Nanobody variants against a halobacterial output domain

The target was a halobacterial output domain-containing protein from Natrialbaceae.

Target sequence: MATEHHRNDIGGNSSTDEQTYVFSPEKAPSLAVVEAVASASETDPTAIPPLYDAIEPDALDATFESASSQPGATRRVSFSYDGFDVTVDGGPAVTVTLE

Starting nanobody, numbered sequentially along the chain: QVQLQESGGGLVQAGGSLRLSCAASGRTFSDLDMGWYRQAPGKEREFVATIFSNGFTYYADSVKGRFTISRDNAKNTVYLQMNSLKPEDTAVYYCAAAVTGYGKNVRSERSYDYWGQGTQVTVSS

Predicted complex (target, then binder):
């Protein structure tokens, strides 16, 4: 929005701003989430809480590997992690949105 | 360490097409994820498209279906084919590059480490 120009130029500076990370299709969703949260927090990935505390990583990854059931279907998983509302959207490529 | 040189900008009538090129040097091109951003006068620089080193592409909603990003690893060049151009596409277009392996925050220029000087695209009505 034009009235808050300096805030719009600094991605991840506001806790209410939506940040969308796009990943190559080869990246596992569980790894994508950890990378996105670490980047948004400006924190070493080894220093943020383990993803397992928020969601089972193998189950998350399996959700986006079910190509045989509904090819082309949009898949979406949302959960809280490390102070973010995390949404994972997937088709061929994973996007991670943090709020 | 990476140098980027855009070309192909110019003046075009609405409904027309342009193809932008960006030549990269100074690093193995196949290790780079490439992108295009644009900045209109008085506005923030905005994401247009990205192409990962493996060829996967992602587009801003405002250009999806009209613009195509592609790469030619033999020529160390990324392209932006812009079709069905509109006056609101008027902007300076910037080529960007980053070492592959990381996700891209589409609202943040920080996802890319190397930037070209920009090429002007002007779409007249």
């Amino acid at each position: 929005m034009a009235t808050e120009h300096h805030r719009n130029d600094i991605g991840g500076n506001s806790s209410t701003d939506e940040q969308t990370y796009v990943f190559s299709p080869e990246k596992a969703p569980s790894l994508a989430v950890v990378e996105a949260v670490a980047s948004a927090s400006e924190t070493d990935p080894t220093a943020i809480p383990p993803l397992y505390d928020a969601i089972e990583p193998d189950a998350l990854d399996a959700t986006f590997e079910s190509a045989s059931s509904q090819p082309g279907a949009t898949r979406r998983v949302s959960f809280s992690y490390d102070g973010f509302d995390v949404t994972v959207d997937g088709g061929p490529a994973v996007t991670v949105t943090l709020e | 360490q990476v140098q980027l040189q855009e070309s192909g900008g110019g003046l075009v009538q609405a409904g027309g097409s342009l193809r932008l090129s960006c030549a990269a040097s100074g690093r193995t091109f196949s290790d780079l994820d490439m992108g295009w951003y644009r900045q209109a006068p008085g506005k923030e620089r905005e994401f247009v498209a990205t192409i990962f080193s493996n060829g996967f592409t992602y587009y801003a909603d405002s250009v999806k279906g009209r613009f195509t990003i592609s790469r030619d690893n033999a020529k160390n060049t990324v392209y932006l084919q812009m079709n069905s151009l509109k006056p609101e596409d008027t902007a300076v277009y910037y080529c960007a590059a980053a070492v592959t392996g990381y996700g891209k925050n589409v609202r943040s220029e920080r996802s890319y480490d190397y930037w070209g000087q920009g090429t002007q695209v002007t779409v007249s009505s």

All structures and effects on binding were computed rather than measured.

Design 1. Gly101Pro replaced a glycine in the nanobody's CDR3 whose backbone hydrogen-bonded to target Lys27. For this variant, the predicted strength of binding probably shrank, and the starting nanobody remained the parent sequence. No reliable pose emerged, so contacts could not explain the result, although proline may have restricted the loop unfavorably.

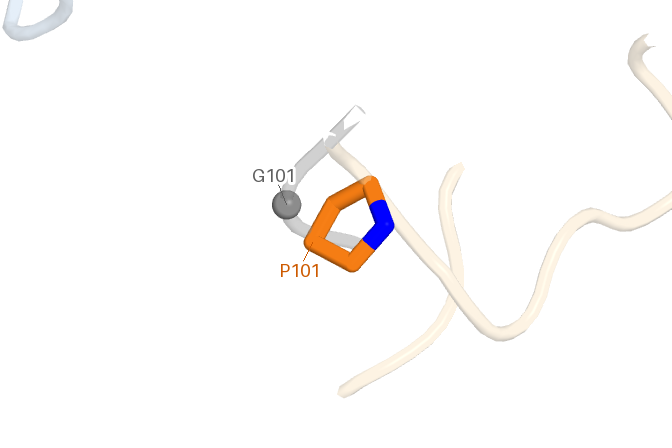
Gly101Pro laid onto the parent's pose, with the old residue gray and the new one orange; target residues, blue in close-ups, are too distant to appear here. Each close-up shows one of several predicted models, with close polar atoms joined by dashes; only those that persist from model to model count as bonds in the text.

Design 2. Gly101Leu and Lys104Glu were made together in CDR3, where Gly101 had bonded to target Lys27 and Lys104 had paired backbone to backbone with target Val22. Following these replacements, the modelled complex was more stable, and this became the parent sequence. Both new residues only grazed the target, and the pose shifted. In CDR2, Phe56 met target Val22 and Tyr58 bonded to target Thr20, while Phe52 left target Phe23 and Ser24 and Asn54 lost its bond to that serine. Neither replacement could be credited alone.

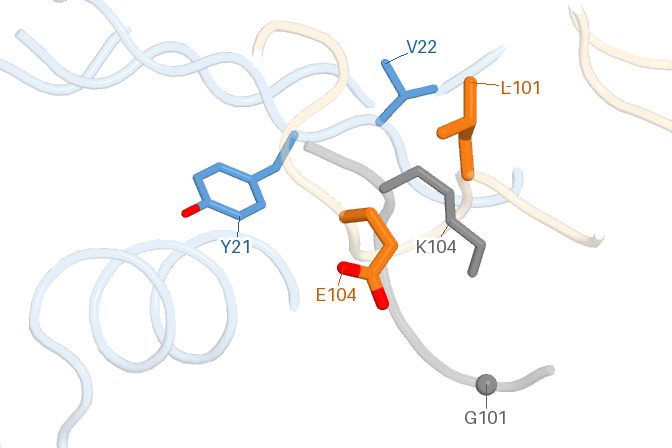
Gly101Leu and Lys104Glu, with target Tyr21 and Val22.

Design 3. Arg107Tyr replaced a CDR3 arginine lying against target Gln19 and Thr20. With the parent sequence as the baseline, it lowered predicted affinity and was set aside. Tyrosine kept only the Thr20 contact. Binder Asp61 no longer sat near the like charge of target Glu18, but any relief was apparently outweighed by a rigid ring fitting the strand less well than flexible arginine.

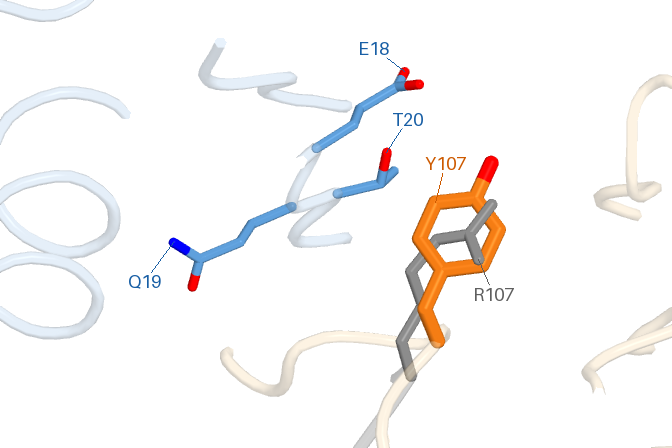
Arg107Tyr, with target Glu18, Gln19 and Thr20.

Design 4. Phe56Leu changed a CDR2 residue that rested on target Val22, Pro92 and Ala93. The computed strength of binding grew, and the replacement was carried forward. Leucine touched only Pro92. In the shifted pose, binder Tyr58 packed against target Val22 and moved its hydrogen bond from target Thr20 to Thr95. The smaller side chain may have let Tyr58 settle onto these strands.

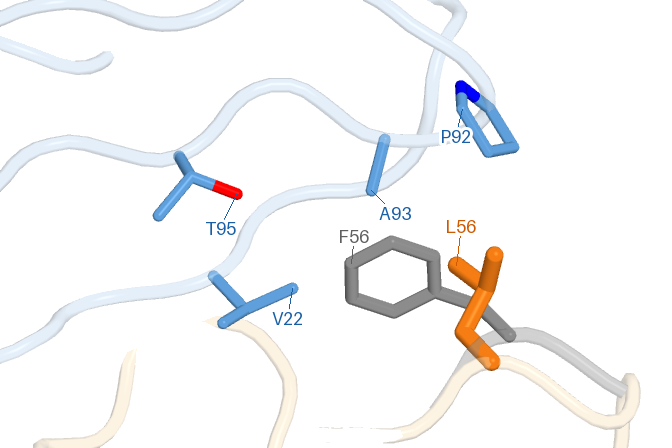
Phe56Leu, with target Val22, Pro92, Ala93 and Thr95.

Design 5. Glu104Ala shortened a CDR3 residue that only brushed target Thr20, Tyr21 and Val22. Following the replacement, the predicted complex was about equally stable, and the parent sequence was retained. The pose moved, but alanine made the same marginal contacts, suggesting that the glutamate side chain had offered little net benefit.

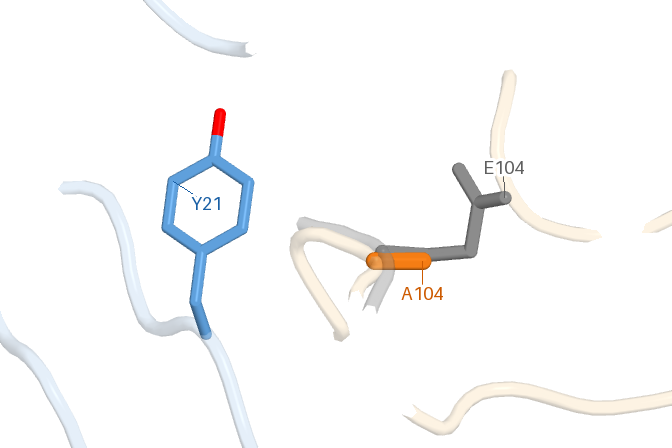
Glu104Ala beside target Tyr21.

Design 6. Glu104Lys returned the starting residue to the same position, at the fringe of target Thr20, Tyr21 and Val22. Relative to the parent sequence, it raised predicted affinity and was kept. The pose shifted, yet lysine touched those residues just as lightly, so the contacts did not explain the gain. A positive charge may suit this acidic target better than a negative or neutral residue.

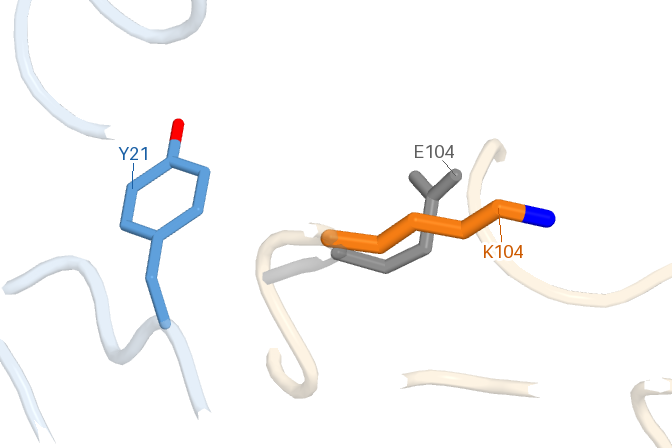
Glu104Lys beside target Tyr21.

Design 7. Lys104Trp put a large aromatic residue where lysine had skimmed target Thr20, Tyr21 and Val22. For this variant, the modelled strength of binding shrank, and Lys104 stayed. Tryptophan found no closer contact, although binder Arg107 gained packing against target Gln19. The replacement probably gave up a useful charge while leaving a bulky ring with nowhere to bury.

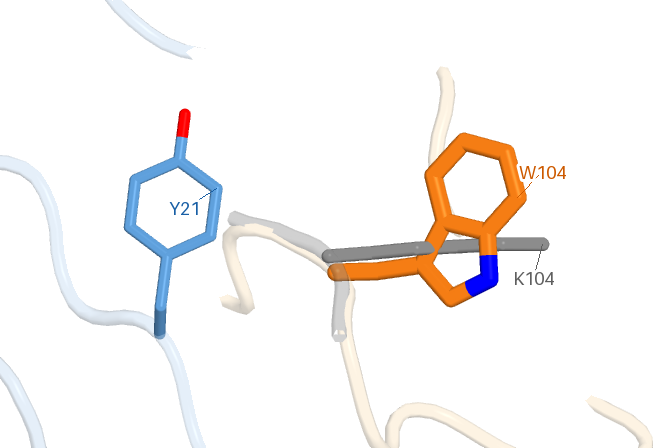
Lys104Trp beside target Tyr21.

Design 8. Tyr58Phe removed the hydroxyl from a CDR2 residue that lay on target Thr20 and Val22 and hydrogen-bonded to Thr95. The resulting complex was predicted to be about as stable, and the parent sequence kept tyrosine. Phenylalanine packed against all three target residues, while binder Leu56 lost touch with target Pro92. The ring therefore seemed to matter more than the hydrogen bond.

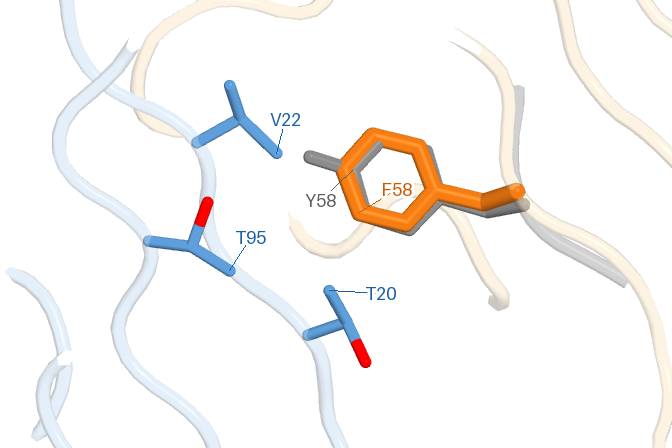
Tyr58Phe, with target Thr20, Val22 and Thr95.

Design 9. Phe52Leu replaced a CDR2 ring that leaned on target Val22. Against the parent sequence, it raised computed affinity and was adopted. Leucine itself hardly reached target Ala93, but binder Asn54 bonded to the backbone of target Pro92, Tyr58 packed against target Thr95, and Lys104 regained its backbone pairing with target Val22. The Leu56 contact with target Pro92 and a salt bridge from binder Arg110 to target Glu42 were lost. Removing bulk plausibly let the surrounding residues seat more closely.

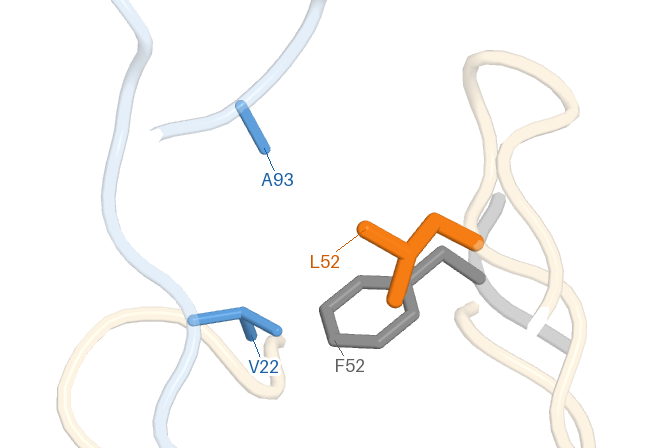
Phe52Leu, with target Val22 and Ala93.

Design 10. Val106Trp enlarged a CDR3 residue that paired with the backbone of target Thr20 and nestled against Thr20 and Val22. Following this replacement, the modelled complex was far less stable, and valine was retained. Tryptophan touched target Thr20, Tyr21 and Val22 but lost the backbone pairing. Binder Tyr58 came off target Thr20 and Val22, and Asn54 lost its bond to target Pro92, as though the indole had wedged the surfaces apart.

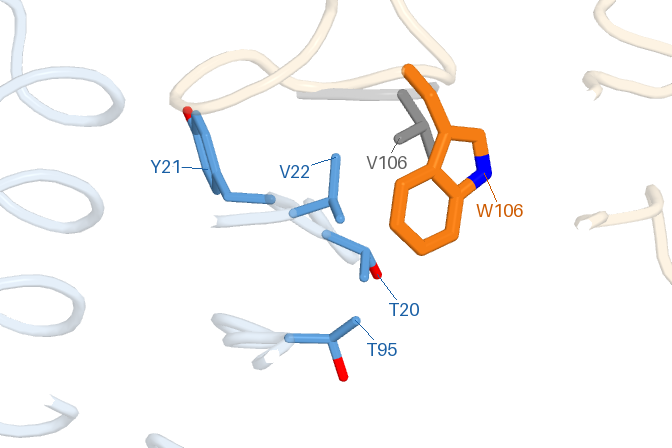
Val106Trp, with target Thr20, Tyr21, Val22 and Thr95.

Design 11. Asn105His changed a CDR3 residue that sat against target Gln19 and Tyr21 and hydrogen-bonded to the Thr20 backbone. With the parent sequence as the baseline, it lowered predicted affinity greatly and was dropped. Histidine preserved those contacts, but binder Arg107 lost its packing against target Glu18 and Thr20 and its hydrogen bond to Thr20. The larger ring may have been accommodated at that neighbor's expense.

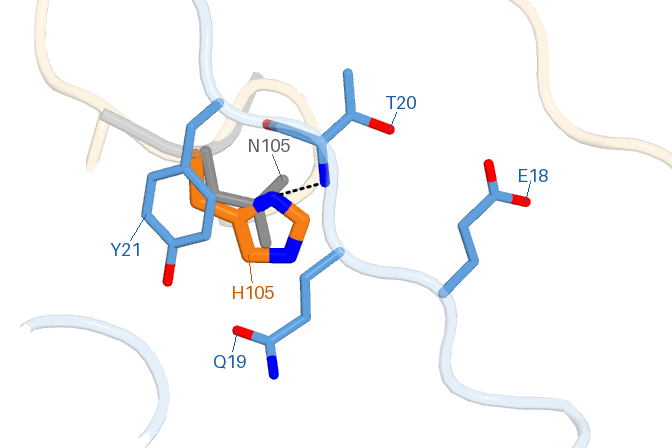
Asn105His, with target Glu18, Gln19, Thr20 and Tyr21.

Design 12. Ser111Ala altered a CDR3 residue with no lasting target contact. It kept expected affinity near the baseline, and the parent sequence was unchanged. Alanine did not engage the target either, consistent with a position outside the interface.

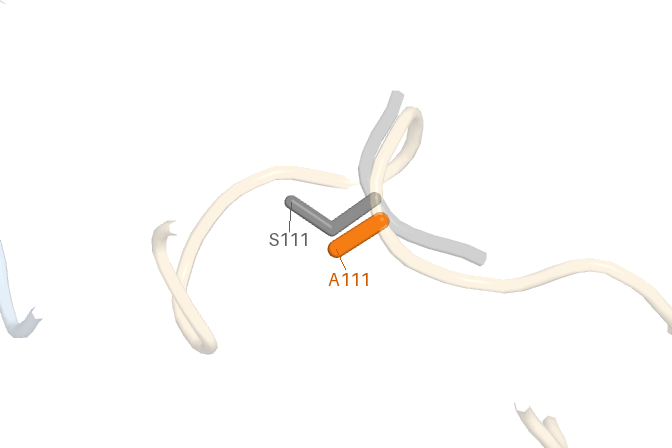
Ser111Ala, with no target residue near enough to draw.

Design 13. Arg107Thr replaced the CDR3 arginine, which now lay along target Glu18, Gln19 and Thr20, forming a salt bridge with Glu18 and a hydrogen bond with Thr20. The predicted strength of binding shrank, so arginine stayed. Threonine scarcely reached these residues, and a new bond from binder Asn105 to target Gln19 did not compensate. Both length and charge probably counted here.

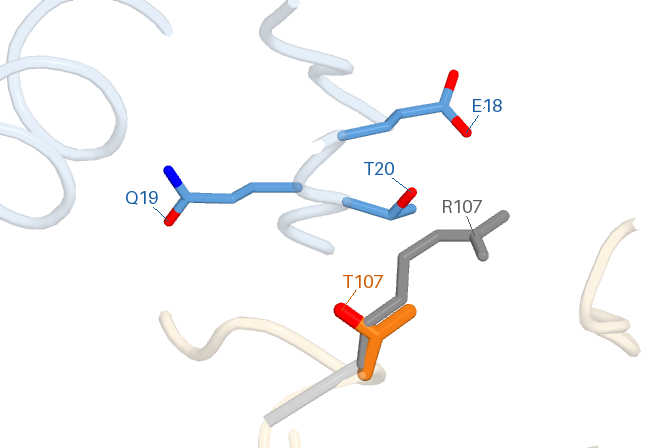
Arg107Thr, with target Glu18, Gln19 and Thr20.

Design 14. Leu52Ile in CDR2 was combined with Tyr102Arg in CDR3. Leu52 had grazed target Ala93, while Tyr102 had covered target Val22, Phe23 and Ser24. Following the pair, the computed complex was less stable, and neither was kept. Ile52 brushed target Val22, and Arg102 retained only Ser24. Binder Leu56 regained target Pro92, but the bonds from Asn54 to that proline and from Lys104 to target Val22 disappeared. Lost aromatic packing, isoleucine's different branching, or both could have been responsible.

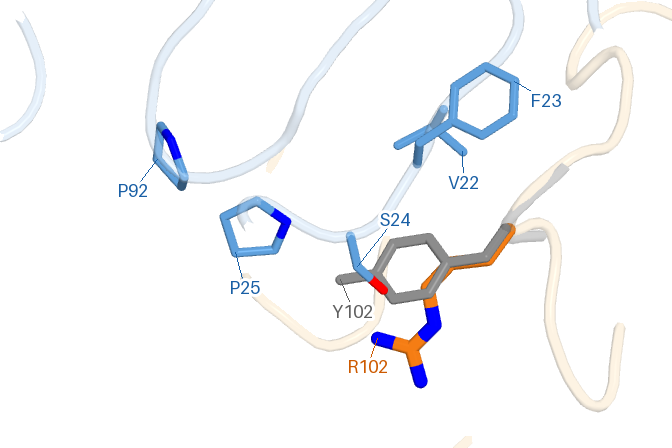
Tyr102Arg, with target Val22, Phe23, Ser24, Pro25 and Pro92.

Design 15. Asn105Arg put a long, charged side chain where asparagine had touched target Gln19 and Tyr21 and bonded to the Thr20 backbone. Compared with the parent sequence, it sharply lowered modelled affinity and was discarded. The pose shifted, Arg105 kept only the Tyr21 contact, and binder Arg107 lost its hold on target Thr20. Arginine seemed too long for this site.

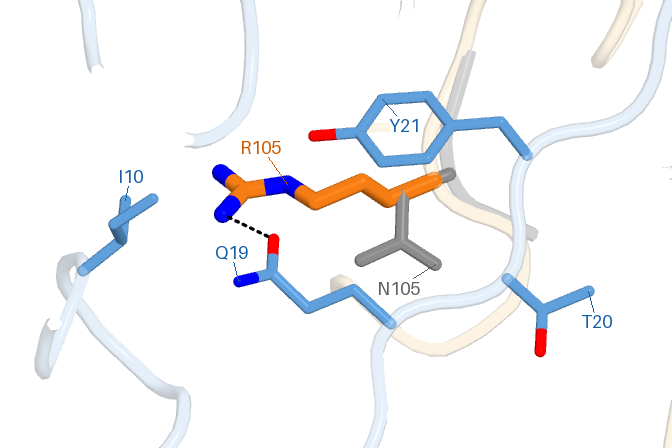
Asn105Arg, with target Ile10, Gln19, Thr20 and Tyr21.

Design 16. Asn105His and Arg107Gln replaced two CDR3 residues that together spanned target Glu18 to Tyr21. For this variant, the predicted strength of binding shrank, and the parent sequence stood. His105 packed against target Gln19 and Tyr21 without the backbone bond. Gln107 lacked the salt bridge but lay against target Thr20, bonding to its backbone and side chain. The loss was milder than with Asn105His alone, perhaps because glutamine could still engage Thr20 alongside histidine.

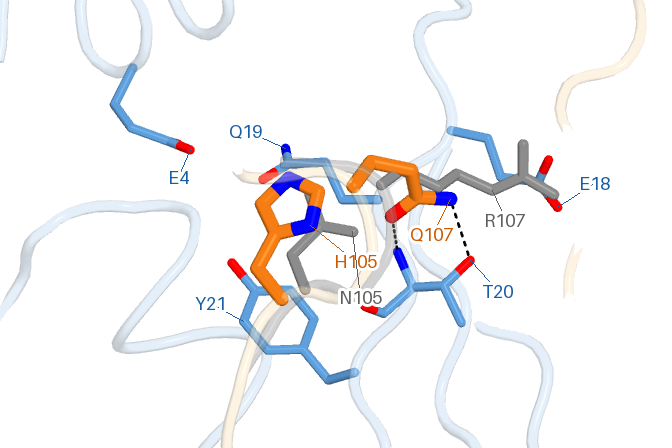
Asn105His and Arg107Gln, with target Glu4, Glu18, Gln19, Thr20 and Tyr21.

Design 17. Asn105Tyr introduced a phenol ring where asparagine met target Gln19, Tyr21 and the Thr20 backbone. Following it, the complex was predicted to be much less stable, and the replacement was not kept. The pose was too uncertain to assign contacts, though crowding against the strand was a plausible cause.

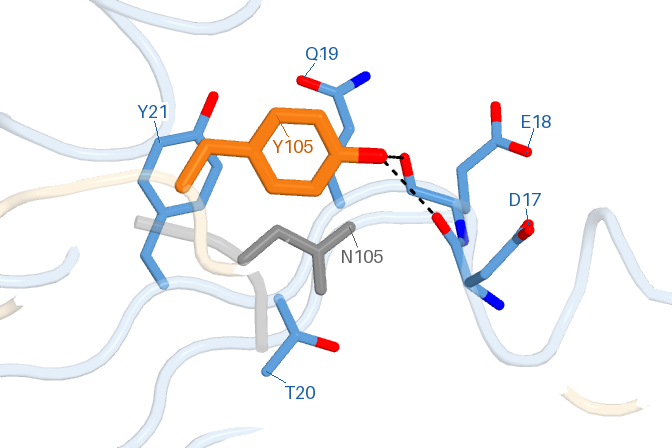
Asn105Tyr, with target Asp17, Glu18, Gln19, Thr20 and Tyr21.

Design 18. Asn105Trp placed an indole at the same CDR3 site along target Gln19, Thr20 and Tyr21. Against the parent sequence, it lowered predicted affinity by a wide margin, and asparagine remained. No dependable pose was obtained, but the outcome matched those of the other larger residues and suggested a tight limit on size.

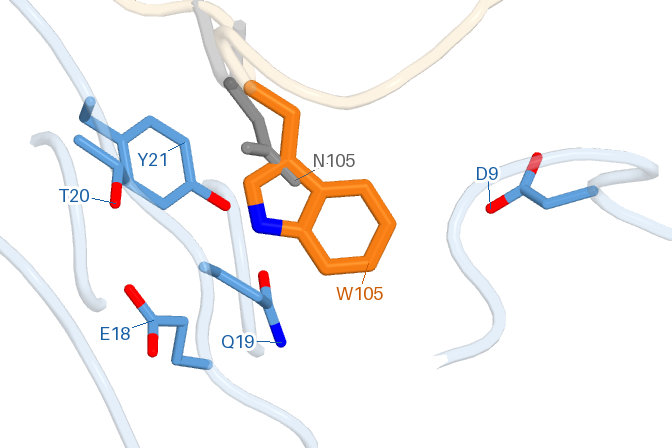
Asn105Trp, with target Asp9, Glu18, Gln19, Thr20 and Tyr21.

Design 9 was the best of the series, with far stronger predicted binding than the starting nanobody and a confidently modelled interface. It carried Phe52Leu, Phe56Leu and Gly101Leu, with position 104 back at lysine.

Final sequence: QVQLQESGGGLVQAGGSLRLSCAASGRTFSDLDMGWYRQAPGKEREFVATILSNGLTYYADSVKGRFTISRDNAKNTVYLQMNSLKPEDTAVYYCAAAVTLYGKNVRSERSYDYWGQGTQVTVSS

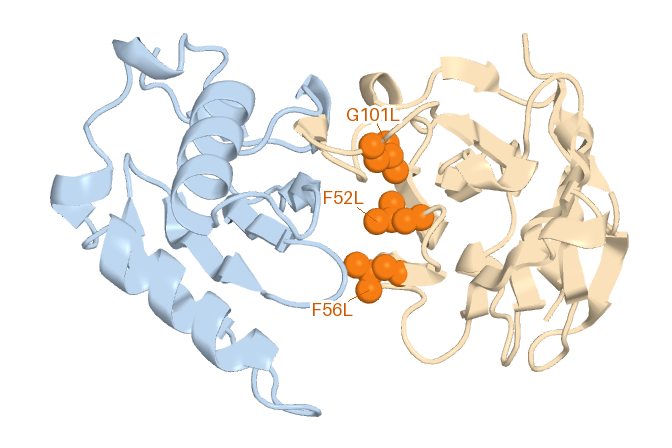
The final complex, with the target pale blue, the nanobody pale orange and the side chains that differ from the start as orange spheres.

Overall, the predictions favored a CDR3 running along the target strand from Gln19 to Phe23, with the backbones of binder Gly103 and Lys104 paired to target Val22 and that of Val106 to target Thr20. They favored compact side chains at the center, asparagine at 105 and valine at 106, followed by an arginine at 107 long enough to reach target Glu18. Lysine did best at 104, possibly through its charge. Binder Tyr102 covered target Val22 to Ser24, although neither it nor Leu101 was tested alone.

In CDR2, the predictions preferred leucine to phenylalanine at 52 and 56, accepted either tyrosine or phenylalanine at 58 against target Thr20, Val22 and Thr95, and placed Asn54 at the backbone of target Pro92. They disfavored tryptophan at 104, uncharged replacements at 107 and probably proline at 101, and weighed most heavily against added bulk at 105 or 106.